Researcher: The target is a DUF448 domain-containing protein from Cellulomonadaceae.

Target sequence: MSTHVPIRSCVGCRTKDRRSALVRLVIDHRSDDHPVVTVDRSACAPGRGVWVHEHPRCLDRALTTRAFPRGLRTTRAVDLSQVTEWLHTIRR

Starting antibody, VH and VL: VH: QVQLVQSGAEVKKPGASVKVSCKASGYSFKYYAMGWFRQAPGQGLEWIGDIQIEVGITNYNEIFKGKATMTADTSTNTAYMELSSLRSEDTAVYYCSRRTNNGSLDYWGQGTLVTVSS VL: DIQMTQRPDSLSASVGDRVTMSCKSSQSLLDDFIFGDELTWYQQKPGQPPKLLIYWADTRESGVPDRFSGSGSGTDFTFTISSLQPEDIATYYCQNATYLHLTFGQGTKVEIK

Predicted starting complex, target first:
Amino acid sequence: MSTHVPIRSCVGCRTKDRRSALVRLVIDHRSDDHPVVTVDRSACAPGRGVWVHEHPRCLDRALTTRAFPRGLRTTRAVDLSQVTEWLHTIRR
Amino acid sequence: QVQLVQSGAEVKKPGASVKVSCKASGYSFKYYAMGWFRQAPGQGLEWIGDIQIEVGITNYNEIFKGKATMTADTSTNTAYMELSSLRSEDTAVYYCSRRTNNGSLDYWGQGTLVTVSS
Amino acid sequence: DIQMTQRPDSLSASVGDRVTMSCKSSQSLLDDFIFGDELTWYQQKPGQPPKLLIYWADTRESGVPDRFSGSGSGTDFTFTISSLQPEDIATYYCQNATYLHLTFGQGTKVEIK
């Protein structure tokens, strides 16, 4: 029995889940100085994306392993402040 | 013109500590990680650890936990590695290197010779 | 902890020779999320810090001569110098480029006959 439910892997815990259970992140190139890793809740932003569970353990693991810039295949410096603020918020 | 300039050579006695500095220029210091390595005479490269400066995350090789301490000062664009309880086996050239997002080490400091002798 | 094993430990060749060395990892370095291998090659000349040559197993760093190349995937990697030059006397290291447990191979020393 096949279904057409989109499946993605969480870059934090490396397990697969439905796309609807994950949050997409992309690089926002609006500033040439420091591209920003940006939460794309609508999953509509163009370009390469990565996916993560909205869970402190998954976000912390992804930060520790630098999974966001690595999965987005960027060697350039990136600003991760949006992700660290997100993690801080959900740890409350 | 990325540069990593390390502090000068040190001679230490067993039991002492050493703090090696690595001053960065020519790039956005806080948005890269800094790795620390050593190379004993005639030996290969050994990873000590790295520090992700923006997010404040350190990751140490297990054998250096409790012996090495890495810090960074964004006001001076300088990373530090302190090694405590020095023994003769700690005699090596110590390197800092900028770690890119793909995990590669694209720029290296010139090295700091630390000699531990009784 | 990922072990990196290089072969041979040393080799001697003539100017103009094709030189090949291997690097094996104890675990796969292929990352399914980026579809690439997190394996990096360095050159270290005596008295100097290492110099980055190849990243992602096969991608040449800017300014690195065409005679240097990398290949392989998963656990088995190869580094090649297509035509050895006198300035290529050095020790060559492979490195797992993951953020969890960074390790180097023991190195392959290249000498000129």
């Amino acid at each position: 029995m096949s279904t057409h439910v989109p499946i993605r892997s969480c870059v934090g815990c490396r397990t697969k889940d439905r796309r609807s259970a994950l949050v997409r992140l992309v690089i926002d190139h609006r500033s040439d100085d420091h591209p920003v890793v940006t939460v794309d809740r609508s999953a509509c932003a163009p370009g390469r994306g990565v996916w993560v569970h909205e869970h402190p353990r998954c976000l912390d693991r992804a930060l520790t392993t630098r999974a966001f810039p690595r999965g987005l295949r960027t060697t350039r410096a990136v600003d991760l402040s949006q992700v660290t603020e997100w993690l801080h918020t959900i740890r409350r | 013109q990325v540069q990593l300039v390390q502090s000068g050579a040190e001679v230490k006695k067993p039991g002492a500590s050493v703090k090696v500095s690595c001053k960065a220029s020519g790039y956005s210091f806080k948005y890269y990680a800094m790795g620390w390595f050593r190379q004993a005479p005639g030996q290969g490269l050994e990873w000590i650890g790295d520090i992700q400066i923006e997010v404040g995350i350190t990751n140490y090789n297990e054998i250096f936990k409790g012996k090495a301490t890495m810090t960074a000062d964004t006001s001076t664009n300088t990373a530090y590695m302190e090694l405590s309880s020095l023994r003769s086996e700690d005699t090596a050239v110590y390197y800092c290197s900028r770690r890119t997002n793909n995990g590669s080490l694209d720029y290296w400091g010139q090295g700091t010779l630390v000699t531990v002798s009784s | 902890d990922i072990q990196m094993t290089q072969r041979p430990d040393s080799l001697s060749a003539s100017v103009g020779d094709r030189v090949t060395m291997s690097c094996k990892s104890s675990q796969s370095l292929l990352d399914d999320f980026i579809f690439g291998d997190e394996l990096t090659w360095y050159q270290q000349k005596p008295g100097q810090p290492p110099k980055l040559l190849i990243y992602w197993a096969d991608t040449r760093e800017s300014g690195v001569p065409d005679r240097f190349s990398g290949s392989g995937s998963g656990t088995d990697f190869t580094f090649t110098i297509s035509s050895l030059q006198p300035e290529d006397i050095a020790t060559y290291y492979c490195q797992n480029a993951t953020y969890l447990h960074l390790t180097f191979g023991q190195g392959t020393k290249v000498e000129i006959k």

Every structure and every binding effect discussed here is computed, not measured. Residues are numbered straight along each chain.

The first variant is VH E54Q + VL A97S, in CDR-H2 and CDR-L3. How does it fare?

Modeller: It shows a predicted gain, so both edits are carried forward. VH E54 sits close to target D79, acid beside acid, while its side chain hydrogen-bonds to the backbone of target L80 and S81. Q54 keeps that kind of bond, now to the backbone of V78 and L80, and rests against D79 and L80. Losing the like charge probably helps. VL S97 has no steady contact, as A97 had none, but the two edits came together, so neither can be credited alone.

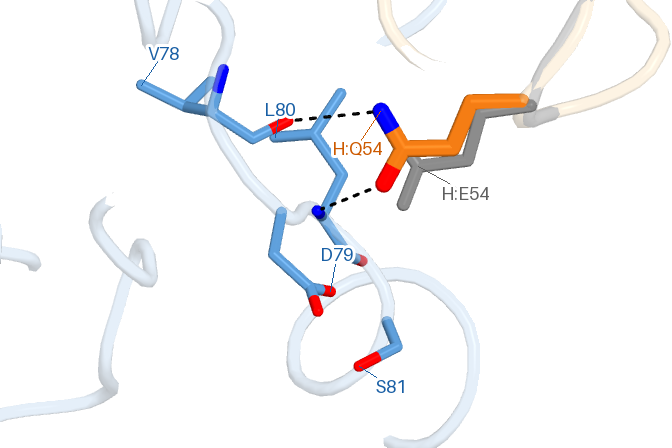
Close-up of VH E54Q with target V78, D79, L80 and S81; the old side chain is gray, the new one orange and the target blue. These views use one predicted model apiece and draw its polar contacts as dashes; some don't hold up in repeat predictions, and the text doesn't count them.

Researcher: Next, VH Y31K + VL Y99R puts a basic residue in CDR-H1 and another in CDR-L3. What happens?

Modeller: A large predicted loss; the best design so far stays as it was. Before the edits, VH Y31 lies against target H34 and D79, and VL Y99 against T65. Afterwards the model can't place either new side chain reliably, so there are no new contacts to interpret. One plausible reason is charge: this face of the target is rich in arginine, which would repel added lysine or arginine. The pair doesn't show which edit costs more.

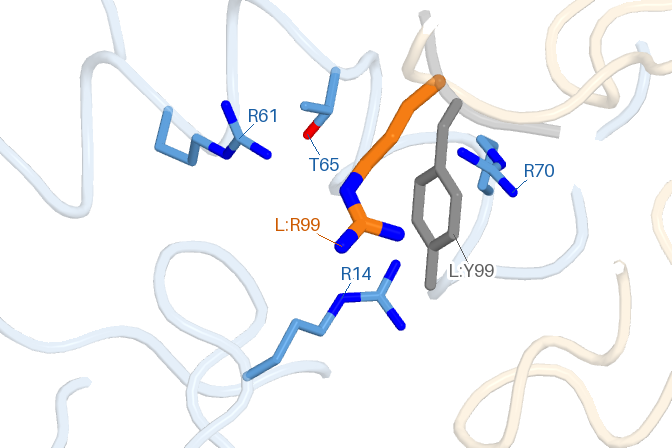
Close-up of VL Y99R with target R14, R61, T65 and R70.

Researcher: In CDR-L1, VL F35Q + E38A swaps an aromatic for an amide and removes an acid. Does that matter?

Modeller: No predicted gain or loss worth the name, and the edits are not kept. F35 only grazes target R48 and R73, whereas Q35 hydrogen-bonds to R73 and lies against it. E38 gives up a salt bridge with target R70 when it becomes alanine, though the backbone of VL T98 picks up a hydrogen bond to R70. The new polar contacts may offset the lost salt bridge.

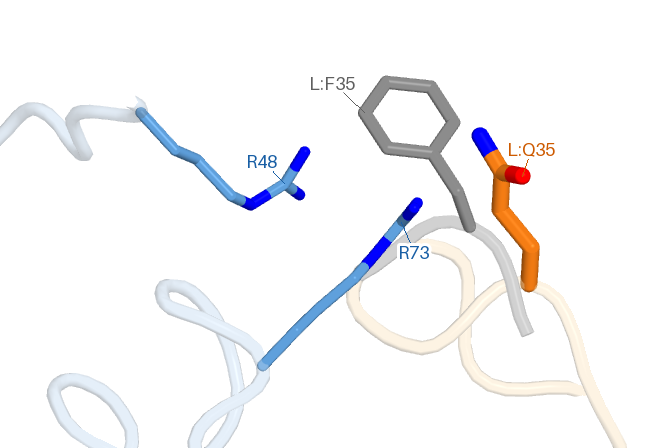
Close-up of VL F35Q with target R48 and R73.

Researcher: VH G103D adds an acid to CDR-H3. With so many arginines opposite, what does it do?

Modeller: The prediction barely moves, so the best design so far is unchanged. G103 has no steady contact; D103 forms salt bridges with target R66 and R70. At the same time VH N101 loses its hydrogen bond to R66, and VL F33 no longer touches G71. The new charge pairs are probably paid for by those losses.

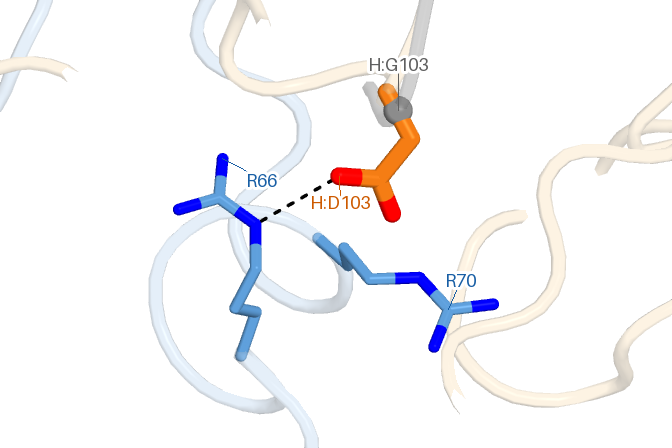
Close-up of VH G103D with target R66 and R70.

Researcher: VL Y99Q stands alone in CDR-L3. How much does the ring matter there?

Modeller: Very little: there is neither a clear predicted gain nor a clear loss, and Y99 stays. The tyrosine rests against target T65, and Q99 makes no steady contact at all. VL W56 also lets go of R73. Since losing the ring costs so little, Y99 is probably a minor contributor.

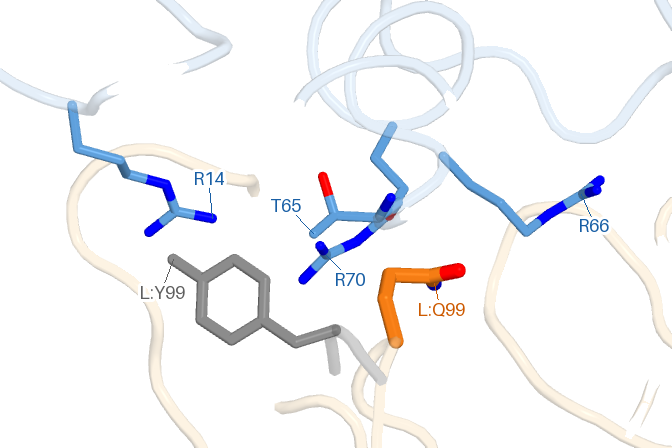
Close-up of VL Y99Q with target R14, T65, R66 and R70.

Researcher: VL I34Y, also alone, puts a larger, aromatic residue in CDR-L1. Result?

Modeller: Level with the best design so far, which is kept. I34 touches only target R70. Y34 reaches much further, against V11, R14, A67, R70 and G71, with a side-chain hydrogen bond to the backbone of V11 and a backbone hydrogen bond to R73. VL F33 loses G71 in exchange. The contacts don't explain why so much extra touching earns no predicted gain.

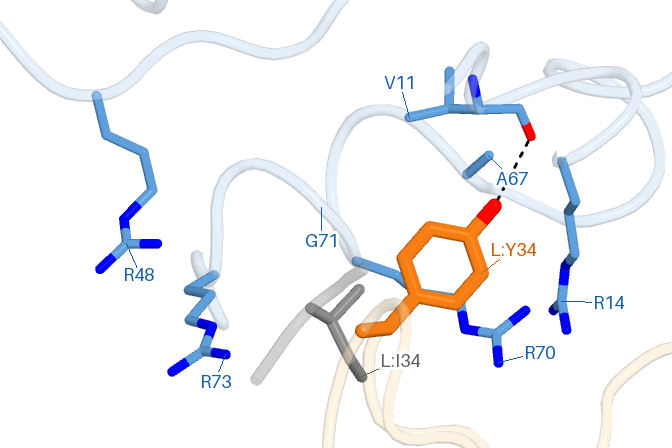
Close-up of VL I34Y with target V11, R14, R48, A67, R70, G71 and R73.

Researcher: VH Y31R + N101R places arginines in CDR-H1 and CDR-H3. What is predicted?

Modeller: A large loss is predicted, and the edits are dropped. Y31 had rested against target H34 and D79. N101 had hydrogen-bonded to R66 and to the backbone of R76, while touching P69 and T75. With both arginines in place, the model has no dependable position for either. Repulsion from the target's own arginines is again a likely reason, but the edits can't be separated.

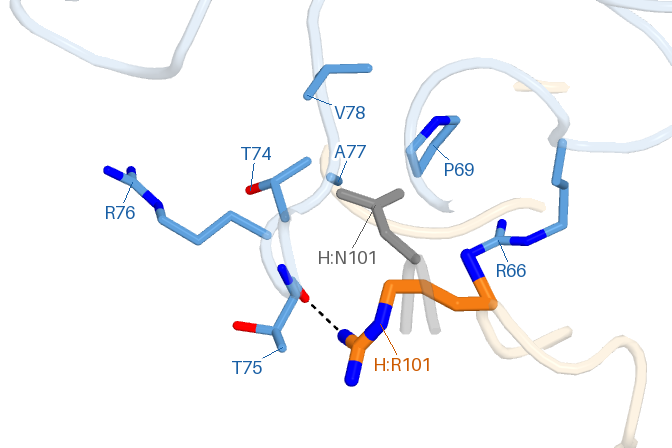
Close-up of VH N101R with target R66, P69, T74, T75, R76, A77 and V78.

Researcher: VH A33I + VL L100K enlarges a CDR-H1 residue and charges one in CDR-L3. Better or worse?

Modeller: Worse, with a predicted loss that leaves the best design so far in place. I33 does gain contact with target R66, which A33 only brushed. L100 had rested against T65, and K100 holds nothing steadily. VH N101 also swaps its side-chain hydrogen bond to R66 for a backbone one. A positive charge probably suits this arginine-rich area poorly, though A33I may share the blame.

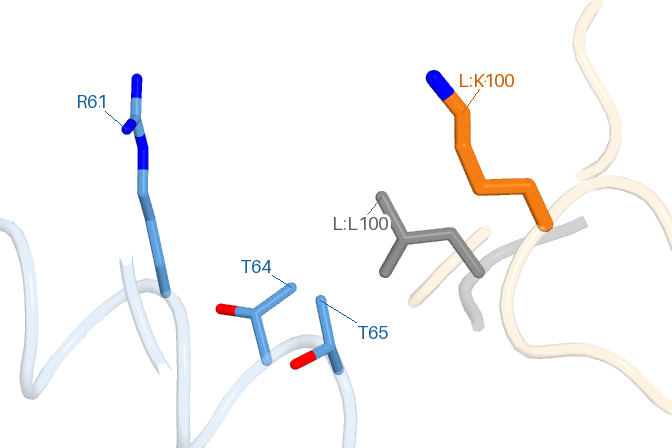
Close-up of VL L100K with target R61, T64 and T65.

Researcher: VL F33Y adds just a hydroxyl in CDR-L1. Does it show?

Modeller: Not in the outcome, which is about even, so F33 remains. The phenylalanine touches target V11, V50 and G71. Y33 shifts to S9 and R14, with a side-chain hydrogen bond to the backbone of R14, and VL I34 loses R70. The added polar contact probably just replaces the nonpolar ones given up.

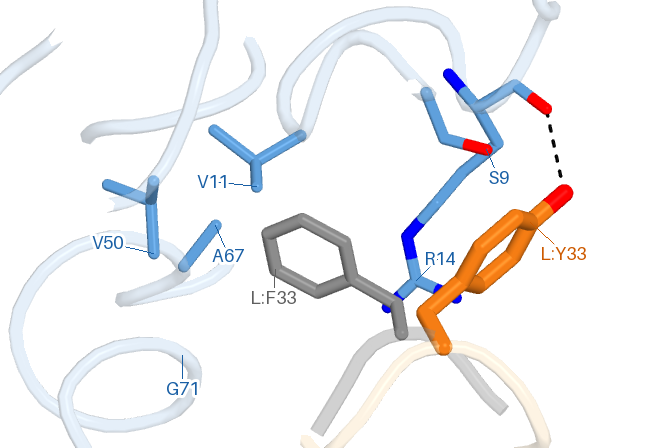
Close-up of VL F33Y with target S9, V11, R14, V50, A67 and G71.

Researcher: VL F33W + Y99D tries a bigger ring at the same CDR-L1 position and an acid in CDR-L3. And now?

Modeller: Again no real predicted gain or loss, and neither edit is adopted. W33 swaps V11, V50 and G71 for R14, plus a backbone hydrogen bond to R48. D99 forms salt bridges with target R66 and R70, hydrogen-bonds to the backbone of R66 and keeps touching T65. Elsewhere, VH N101 loses its hydrogen bond to R66 and VH S28 its packing with H34. Those losses may cancel what the acid brings.

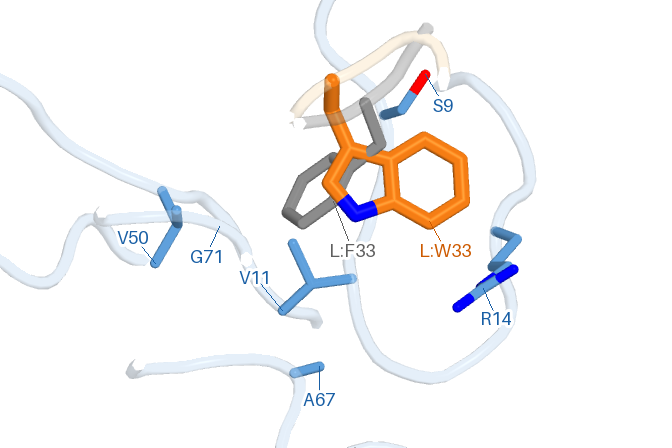
Close-up of VL F33W with target S9, V11, R14, V50, A67 and G71.

Researcher: Two more acids: VH Q52D + VL G36E, in CDR-H2 and CDR-L1. Do they help?

Modeller: They leave the prediction about where it was, and Q52 and G36 stay. Q52 hydrogen-bonds to the backbone of target L63 and T64 and lies against R66; D52 trades all that for a salt bridge with R66. E36 adds a salt bridge with R73, which G36 hardly met. The gained charge pairs are probably balanced by the lost hydrogen bonds.

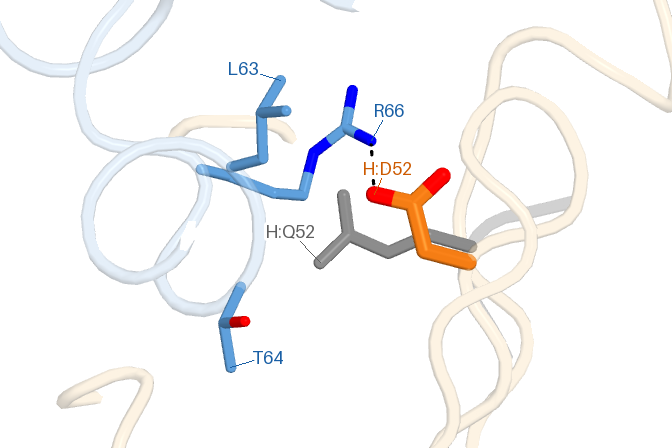
Close-up of VH Q52D with target L63, T64 and R66.

Researcher: VH S28T + V55T makes two small changes, in CDR-H1 and CDR-H2. Are they small in effect?

Modeller: No, a predicted loss follows, and the edits are set aside. S28 hydrogen-bonds to target H34 and touches it; T28 does neither steadily. V55 rests against L80 and T84, while T55 only skims T84. Threonine is close to valine in size but more polar, so it probably suits L80 less well. How the loss divides between the two positions is unknown.

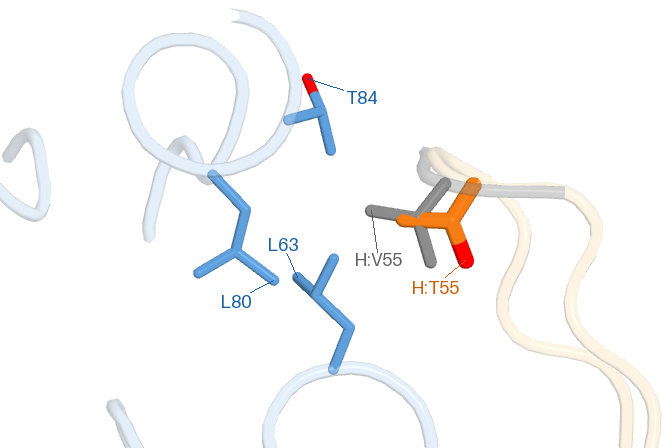
Close-up of VH V55T with target L63, L80 and T84.

Researcher: VH S28Y + VL L100I returns to two positions already seen. What changes?

Modeller: The outcome is another predicted loss, and the best design so far holds. Y28 drops both contacts with target H34 and only just meets D33. I100 moves from T65 to T64, and VL F33 loses G71. Losing the polar contact with H34 is a likely part of the cost, but the contacts can't apportion it.

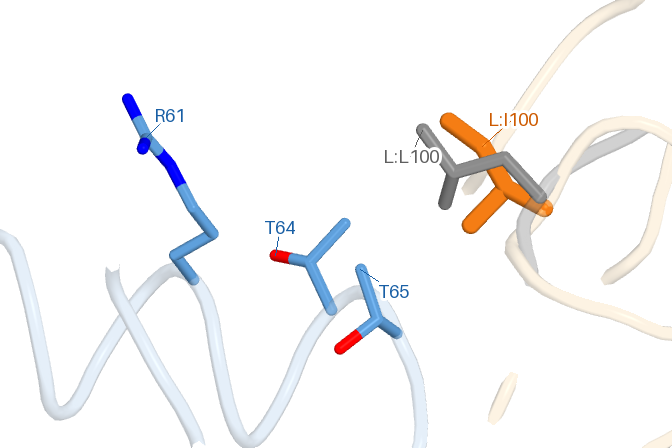
Close-up of VL L100I with target R61, T64 and T65.

Researcher: VH T100L, alone in CDR-H3, replaces a small polar residue with a larger nonpolar one. How does that go?

Modeller: Here there is a predicted gain, and L100 joins the best design so far. T100 had offered a backbone hydrogen bond to target R66; L100 instead lays its side chain against R76. Nearby, VH Y32 also meets R76 and hydrogen-bonds to the backbone of A77, while Y31 gains contact with A77. The larger nonpolar side chain probably covers more of the target here. As the only edit, it earns the credit.

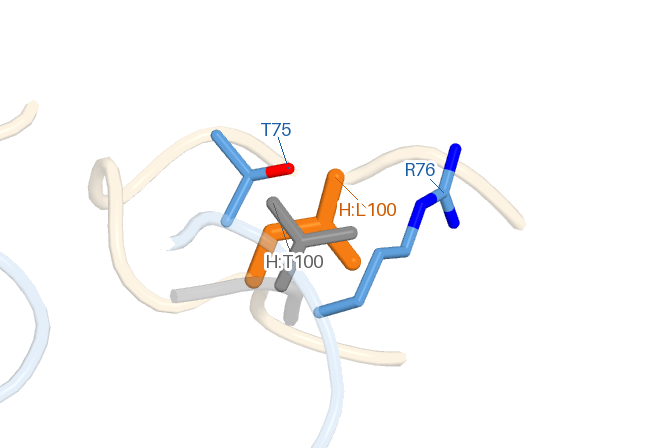
Close-up of VH T100L with target T75 and R76.

Researcher: VH I57L + VL Y99D pairs a subtle CDR-H2 change with the CDR-L3 acid. Outcome?

Modeller: Roughly unchanged, so I57 and Y99 are retained. I57 touches target L63 and T64, and L57 keeps only L63. Y99 had rested against T65, R66 and R70, but D99 finds no steady partner this time. VH D50 gains a salt bridge with R66, which may compensate, while VH Y32 loses its hydrogen bond to the backbone of A77.

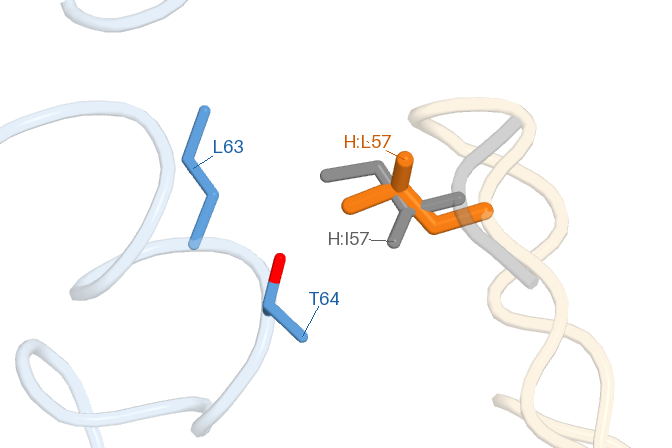
Close-up of VH I57L with target L63 and T64.

Researcher: VH R99S + VL F33I removes a positive charge from CDR-H3 and a ring from CDR-L1. What does the model say?

Modeller: A predicted gain, and both edits are carried forward. R99 had no steady contact, whereas S99 hydrogen-bonds to target R66. VH D50 now forms a salt bridge with R66, and the backbone of VH L100 hydrogen-bonds to it as well. I33 keeps only S9, giving up V11, R14 and the backbone bond to R48. Taking a positive charge away from R66 probably helps, but F33I came along, so the credit stays shared.

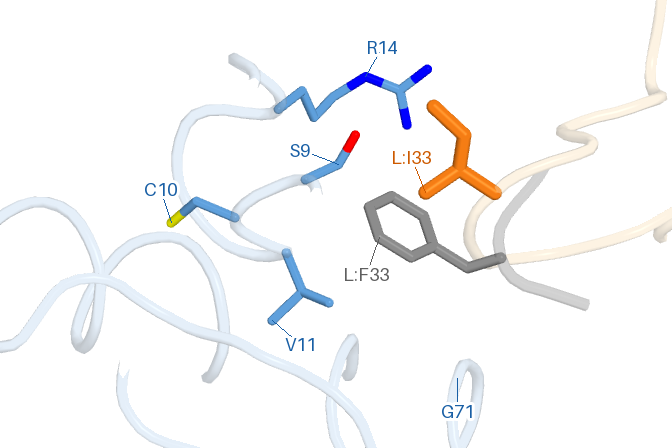
Close-up of VL F33I with target S9, C10, V11, R14 and G71.

Researcher: VH Y31W + VL Y55G enlarges the CDR-H1 ring and strips a framework side chain. Does the bigger ring pay?

Modeller: Not in this pairing: a loss is predicted, and the best design so far stands. W31 still meets target H34 and D79 and adds V78. However, VH S28 loses its hydrogen bond to H34, and VH Q54 its packing on D79. G55 gives up a marginal touch on T75. The bulkier tryptophan may disturb its neighbours, though Y55G could also contribute.

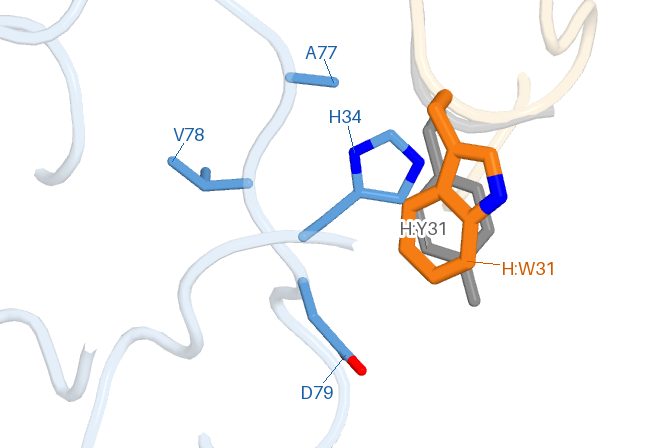
Close-up of VH Y31W with target H34, A77, V78 and D79.

Researcher: Which design ends up best overall?

Modeller: The one carrying VH E54Q + R99S + T100L and VL F33I + A97S, with a large predicted gain over the start.

Best design, VH and VL: VH: QVQLVQSGAEVKKPGASVKVSCKASGYSFKYYAMGWFRQAPGQGLEWIGDIQIQVGITNYNEIFKGKATMTADTSTNTAYMELSSLRSEDTAVYYCSRSLNNGSLDYWGQGTLVTVSS VL: DIQMTQRPDSLSASVGDRVTMSCKSSQSLLDDIIFGDELTWYQQKPGQPPKLLIYWADTRESGVPDRFSGSGSGTDFTFTISSLQPEDIATYYCQNSTYLHLTFGQGTKVEIK

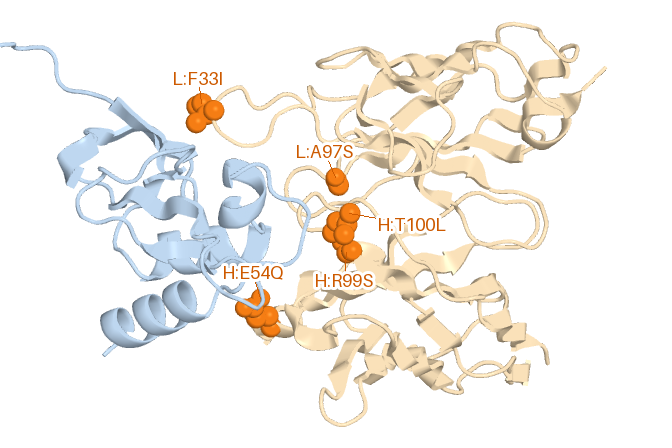
The whole final complex, target pale blue and binder pale orange, with side chains that differ from the start as orange spheres.

Researcher: So what does this target want from a binder?

Modeller: The predictions favor a heavy chain that carries much of the interface without adding positive charge. At VH 31, keep tyrosine against target H34 and D79: lysine, arginine and tryptophan all came with losses, though always beside another edit. At VH 28, small, polar serine bonds to H34, and both replacements came with losses, also in pairs. VH 54 favors a neutral amide near D79, and VH 55 a nonpolar valine against L80 and T84, with the same caution. VH 100 has the clearest lesson, since leucine gained on its own.

Target R66 favors neutral or acidic neighbours, such as VH S99 and D50. Yet extra acids at VH 103, VH 52 or VL 99 brought no clear gain, so a new salt bridge is no guarantee.

On the light chain, keep leucine at VL 100 near T64 and T65; lysine and isoleucine both came with losses, each in a pair. VL 33 tolerates several nonpolar or aromatic residues, and VL 99 accepts glutamine or aspartate. Above all, avoid adding lysine or arginine to face this arginine-rich surface: every variant that did so was predicted to lose.